The binder covers a mixed surface on a putative bacterial nucleotidyltransferase: strands bearing aromatic and acidic side chains, bordered by loops and helices. All structures and effects on binding described here come from structure prediction, with nothing measured in a laboratory.

Target sequence: MLSFLDLERLKERITEVMHPDKIYLFGSYANGNATDESDVDILVVMDSELPPHKRNVAVKRLFPQRTFSLDAFVYTPQEFARYKDIPGTLIYNAAHYGRLLHG

Starting minibinder, 80 residues: MSEDERERRIIEGLAKILEPLVVARAKQLGRDAFHLGLFYFMDAKVAGSRFLTRLWRRVVELLEEYGDREEAKEASEAAQ

Predicted starting complex, target first:
Amino acid sequence: MLSFLDLERLKERITEVMHPDKIYLFGSYANGNATDESDVDILVVMDSELPPHKRNVAVKRLFPQRTFSLDAFVYTPQEFARYKDIPGTLIYNAAHYGRLLHG
Amino acid sequence: MSEDERERRIIEGLAKILEPLVVARAKQLGRDAFHLGLFYFMDAKVAGSRFLTRLWRRVVELLEEYGDREEAKEASEAAQ
């Protein structure tokens, strides 16, 4: 299970390498229900030339020897703006119920 | 066959049914199919269902393969 300092280091690494507009933490780590088996769920808002299904690989590659399960969800600023206020989207859930780590 | 093998077969069968339905729903909504699948996957994890989480993880994997096929198709059509 990741500590507060582990999450801070994760955020710092993504920020330094990828220069995102925003990073949200959501899911069990954001709501205090994380266990040793929980995924770390993050949403990253940044420009990308990649198709949606390939964007998360770049984030995961920053942590090649990680001992935790990481689920990264990457959206462009345009997608974020379009969906942040539309219920029933992942972006809405991260923006309204997640924790802003960066941006 | 073990219980684990039975569950894997059920998940594979259901995911193969669900994947094209997610694609069709995404087109109807004007949304990306992979992103829609990710929403269902996260919803299953928040609900705390191990079975649904495994199911939707498999659907997301199939949606990645679908995306790869669509990219290849677009590249082929652009080359004509």

Each step alters the best design so far and is compared with it. Residues belong to the binder unless identified as the target's.

### Step 1: Positions 30, 42 and 64

Changing glycine 30 to methionine, methionine 42 to leucine and glutamate 64 to methionine is predicted to impair binding severely. Met42, on helix 2, rests against target Phe26, Asp41 and Leu90, while the other two only graze the surface. Shorter, branched leucine may fit that patch poorly, but the variant cannot be placed reliably, and the starting design stays.

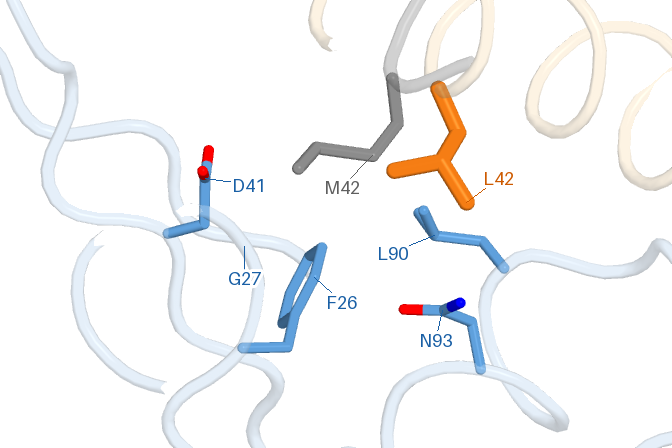
Methionine 42 to leucine near target Phe26, Asp41 and Leu90, with the old side chain gray, the new one orange and target residues blue. The close-ups each come from a single predicted structure, whose polar contacts are dashed; only those that persist from model to model count as bonds in the text.

### Step 2: Positions 35 and 41

Histidine 35 to arginine with phenylalanine 41 to arginine is computed to be highly unfavorable. On helix 2, His35 lies against target Pro52 and Tyr75, and Phe41 brushes target Asp71. Two long, charged side chains may be hard to accommodate here, though no dependable complex emerges to show it.

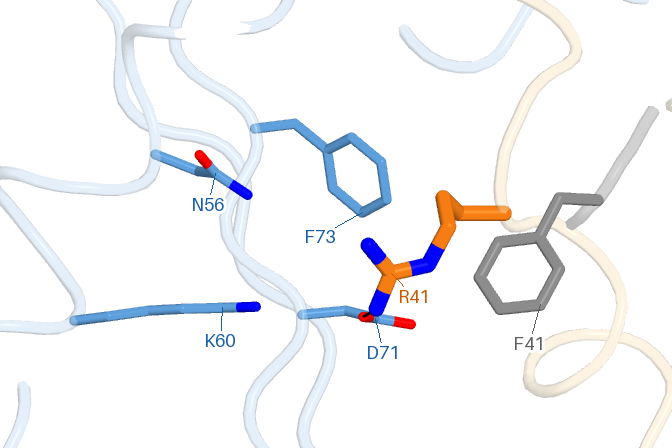
Phenylalanine 41 to arginine, with target Lys60, Asp71 and Phe73.

### Step 3: Positions 41, 42 and 67

A variant combining phenylalanine 41 to tryptophan, methionine 42 to arginine and glycine 67 to alanine is expected to be a much weaker binder. Its placement is uncertain. Arginine would bring a charge to where Met42 meets the target's nonpolar Phe26 and Leu90, a plausible cost that cannot be separated from the added bulk at the other two positions.

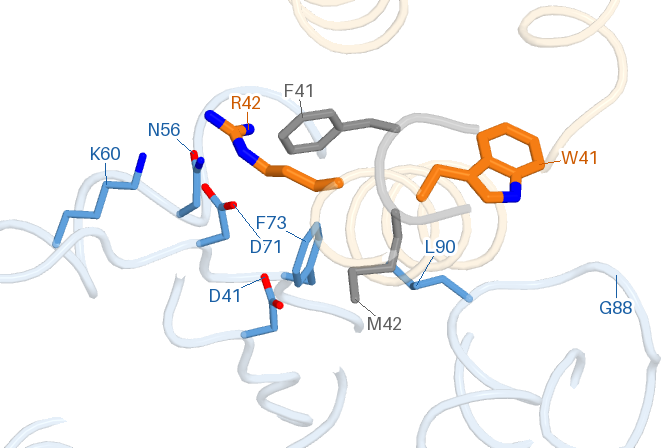
Methionine 42 to arginine and phenylalanine 41 to tryptophan, overlaid on the earlier pose near target Asp41, Phe73 and Leu90.

### Step 4: Position 32

Aspartate 32 to asparagine is predicted to improve binding, and is carried forward. This loop residue touches target Pro52 both before and after, so its own contacts do not explain the gain. Elsewhere, Arg31 gains a hydrogen bond to the backbone of target Gly88, and Met42 reaches target Phe73. Removing the charge while keeping the shape may let the binder settle more closely.

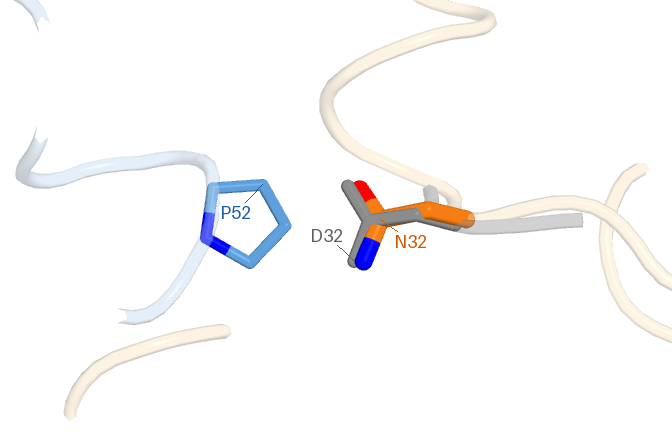
Aspartate 32 to asparagine beside target Pro52.

### Step 5: Positions 30 and 34

Together, glycine 30 to lysine and phenylalanine 34 to aspartate are computed to be strongly unfavorable. Phe34 covers target Pro52 and His53, rings that suit an aromatic partner. A small carboxylate probably cannot replace that packing, and losing glycine may also strain the loop. The new contacts are unresolved.

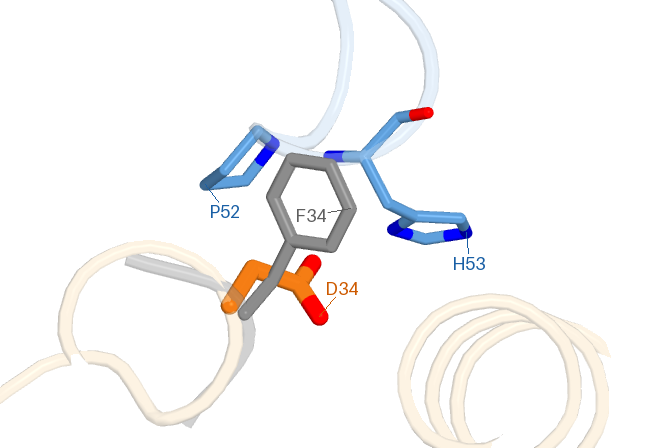
Phenylalanine 34 to aspartate, superimposed on the earlier pose with target Pro52 and His53.

### Step 6: Positions 38 and 45

Leucine 38 to phenylalanine plus lysine 45 to methionine is predicted to impair binding greatly, leaving no clear binding orientation. Lys45 forms salt bridges with target Asp39, Asp41 and Asp71, which neutral methionine cannot do. Phenylalanine may also crowd the space Leu38 occupies against target Phe73 and Leu90.

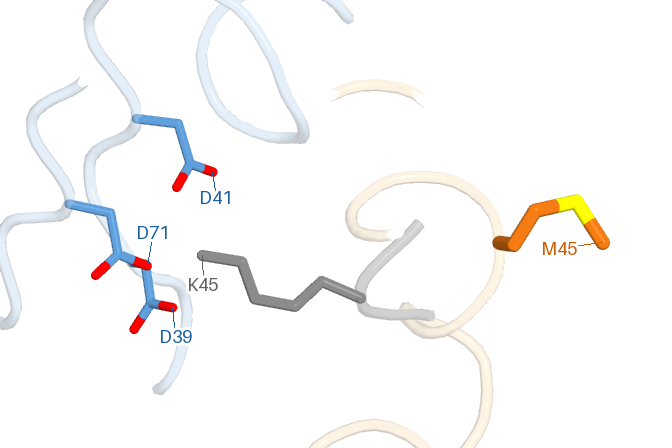
Lysine 45 to methionine, laid over the earlier pose with target Asp39, Asp41 and Asp71.

### Step 7: Positions 39, 64 and 68

With phenylalanine 39 to glutamate, glutamate 64 to threonine and aspartate 68 to tyrosine, the design is expected to be a far weaker binder. Phe39 lies along target Gly88, Thr89 and Leu90, while Asp68, on helix 3, hydrogen-bonds to target His53 and pairs with target Lys54. Disturbing both areas may be why no convincing complex is predicted.

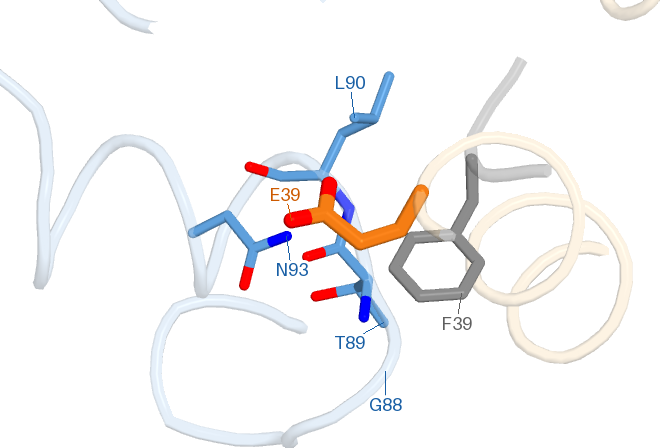
Phenylalanine 39 to glutamate, overlaid on the earlier pose beside target Gly88, Thr89 and Leu90.

### Step 8: Positions 39, 42 and 64

The combination of phenylalanine 39 to leucine, methionine 42 to tyrosine and glutamate 64 to asparagine is computed to be very unfavorable. Leucine offers less packing surface than Phe39, and rigid tyrosine may not fit as Met42 does among target Phe26, Asp41, Phe73 and Leu90. Without a reliable arrangement, both explanations remain tentative.

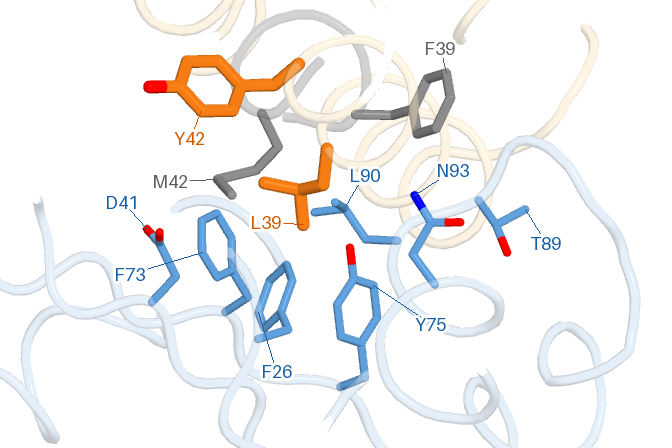
Phenylalanine 39 to leucine and methionine 42 to tyrosine, placed on the earlier pose near target Phe26, Phe73 and Leu90.

### Step 9: Positions 32 and 35

Changing asparagine 32 to tyrosine and histidine 35 to glutamine is predicted to impair binding sharply. Both original residues touch target Pro52, and His35 also meets target Tyr75. A bulky ring in the loop could disrupt this corner, but the variant's position is uncertain and neither substitution is tested alone.

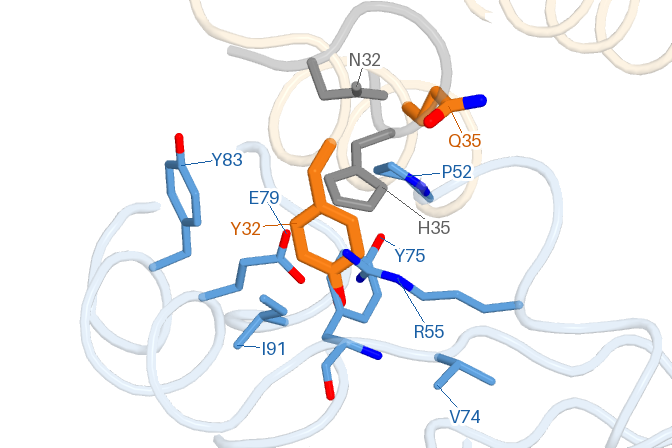
Histidine 35 to glutamine and asparagine 32 to tyrosine, superimposed on the earlier pose with target Pro52, Tyr75 and Glu79.

### Step 10: Positions 31, 32 and 38

Arginine 31 to lysine, asparagine 32 to methionine and leucine 38 to valine are together expected to give a much weaker binder, with no well-defined complex. Valine may be too short to reach target Phe73 and Leu90, and lysine may lose arginine's hydrogen bond to target Gly88.

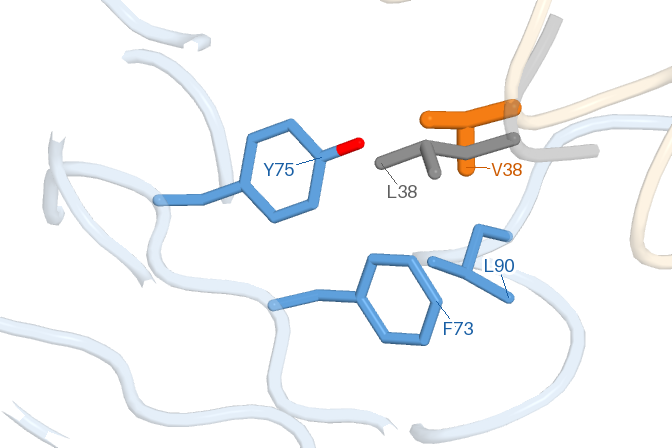
Leucine 38 to valine, with target Phe73, Tyr75 and Leu90.

### Step 11: Positions 57 and 68

Arginine 57 to glutamate with aspartate 68 to leucine is computed to be strongly unfavorable. On helix 3, Arg57 pairs with target Asp39, and Asp68 with target Lys54. The new contacts cannot be established, but glutamate would likely repel the acidic patch, and leucine's side chain offers neither charge nor hydrogen bonds.

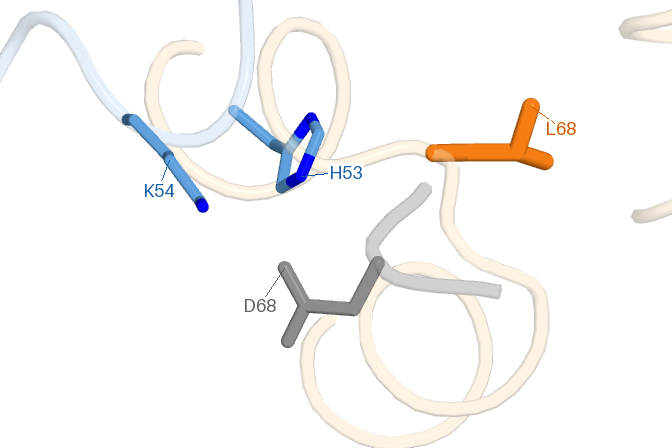
Aspartate 68 to leucine, laid over the earlier pose near target His53 and Lys54.

### Step 12: Positions 39 and 64

Phenylalanine 39 to aspartate and glutamate 64 to alanine are predicted to improve binding greatly, and both are kept. The binder's new Asp39 still touches target Thr89 and hydrogen-bonds to the backbone of target Leu90; a short carboxylate is well suited to accepting a bond from a backbone amide. Ala64 sits against target His53, which glutamate only skimmed.

Arg31 switches its hydrogen bond from target Gly88 to target Tyr83, His35 reaches target Glu79, and Phe41 meets target Phe73, while Met42 loses contact with target Asp41. The gain belongs to the pair of substitutions, since neither is isolated.

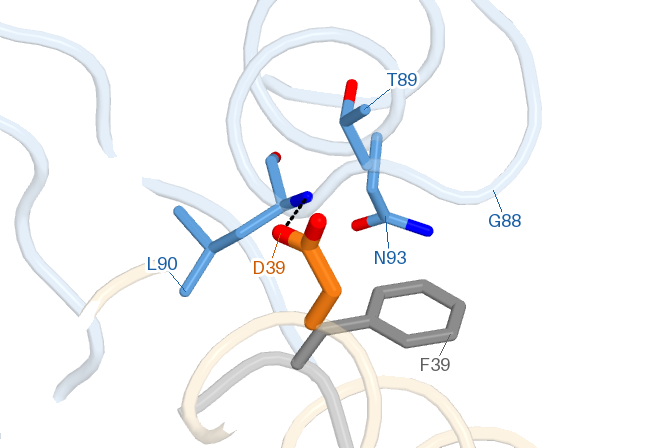
Phenylalanine 39 to aspartate beside target Gly88, Thr89 and Leu90.

### Step 13: Positions 39, 45 and 71

A design with aspartate 39 to glutamate, lysine 45 to threonine and glutamate 71 to arginine is expected to be a far weaker binder. It sits differently on the target. Thr45 makes a backbone hydrogen bond with target Tyr75 in place of lysine's salt bridges, and neither Glu39 nor Arg71 holds a consistent contact. Glu71 had paired with target Lys54, so charge reversal probably contributes.

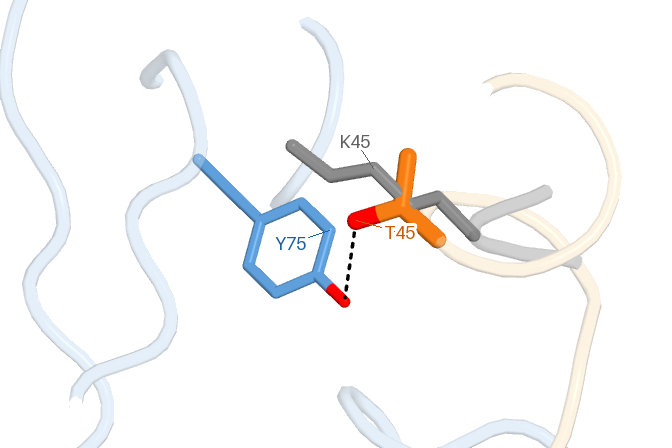
Lysine 45 to threonine near target Tyr75, with the old binder laid onto the new pose.

### Step 14: Position 39

Aspartate 39 to proline is computed to be highly unfavorable, and the binder can no longer be placed with confidence. Proline lacks a carboxylate to bond with the backbone of target Leu90 and may also distort helix 2.

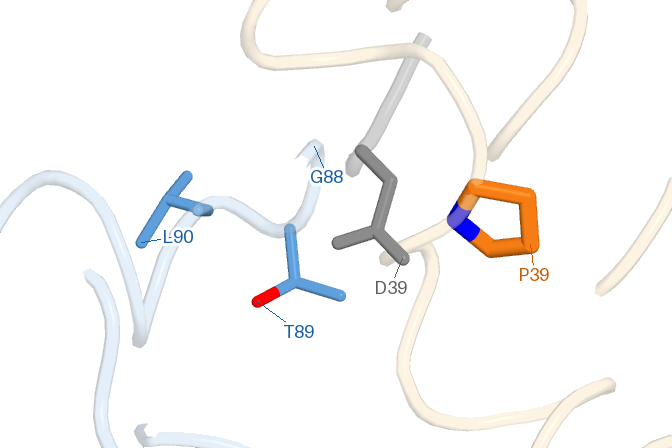
Aspartate 39 to proline, with target Gly88, Thr89 and Leu90.

### Step 15: Positions 35, 42 and 43

Histidine 35 to glutamine, methionine 42 to tryptophan and aspartate 43 to glutamine are predicted to improve binding, and all enter the best design so far. Trp42 keeps methionine's contacts with target Phe26, Leu90 and Asn93, adds target Gly27, Asp41 and Phe73, and hydrogen-bonds to that asparagine. Its broad ring with a polar NH seems suited to this mixed patch.

Gln35 stays against target Pro52 and Tyr75 and now hydrogen-bonds to target Glu79. Gln43 bonds to the backbone of target Gly88, which aspartate scarcely reached. Any of these may contribute. Gln35 also appears in step 9, suggesting that the loss there reflects Tyr32 or the different background.

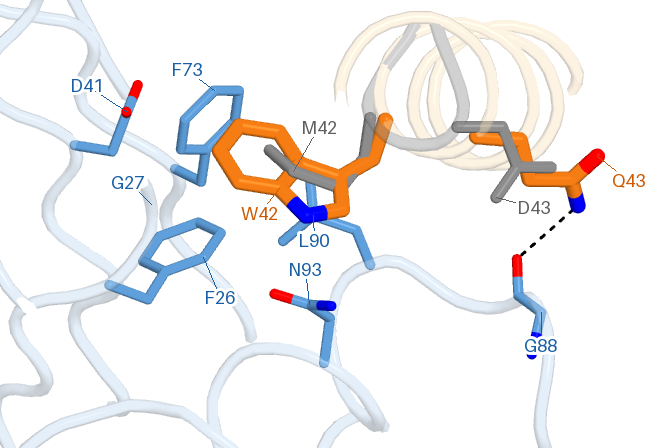
Methionine 42 to tryptophan and aspartate 43 to glutamine among target Phe26, Phe73, Gly88 and Asn93.

### Step 16: Positions 32 and 35

Asparagine 32 to phenylalanine with glutamine 35 to lysine is predicted to impair binding severely. Phe32 still touches target Pro52. Lys35 gains a salt bridge with target Glu79 but lies near the target's positive Arg55, and Trp42 loses target Phe73. Repulsion may outweigh the new pairing, and an aromatic ring at position 32 may be unwelcome, as suspected in step 9.

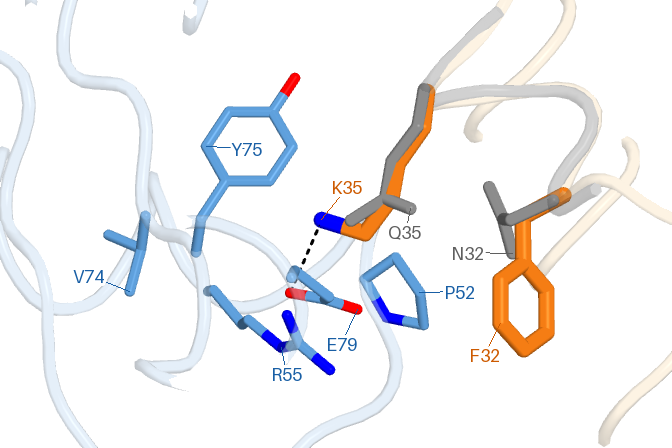
Glutamine 35 to lysine and asparagine 32 to phenylalanine, with target Pro52, Arg55 and Glu79.

### What the predictions favor

The best design overall comes from step 15 and is expected to be a much stronger binder than the start. It carries Asn32, Gln35, Asp39, Trp42, Gln43 and Ala64.

Final sequence: MSEDERERRIIEGLAKILEPLVVARAKQLGRNAFQLGLDYFWQAKVAGSRFLTRLWRRVVELLAEYGDREEAKEASEAAQ

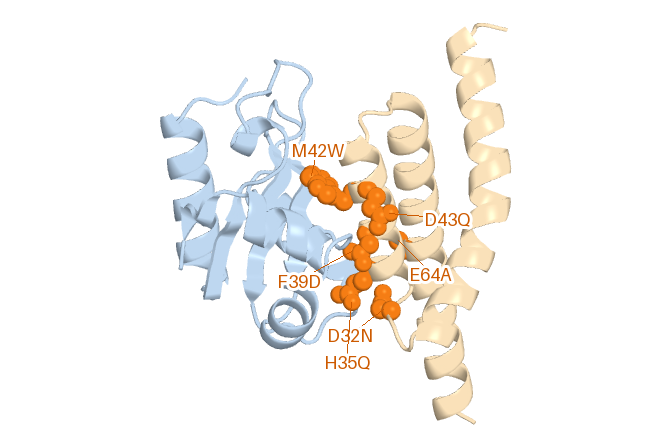
The final complex, with the target pale blue, the binder pale orange and side chains that differ from the start as orange spheres.

The predictions favor a nonpolar face on helix 2: Phe34 against target Pro52 and His53, Leu38 and Phe41 against target Phe73, and Trp42 spanning target Phe26 and Leu90. Around it they favor hydrogen-bonding side chains at Arg31, Gln35, Asp39 and Gln43, with compact, neutral residues at 32 and 64. Charges are best kept complementary, with Lys45 and Arg57 facing the target's aspartates, and Asp68 and Glu71 facing its His53 and Lys54.

They disfavor proline at 39. With less certainty, because these substitutions come in groups, they also argue against aromatic rings at 32, an acid at 34, positive charges at 35 or 42, resizing Leu38, and removing or reversing the complementary charges.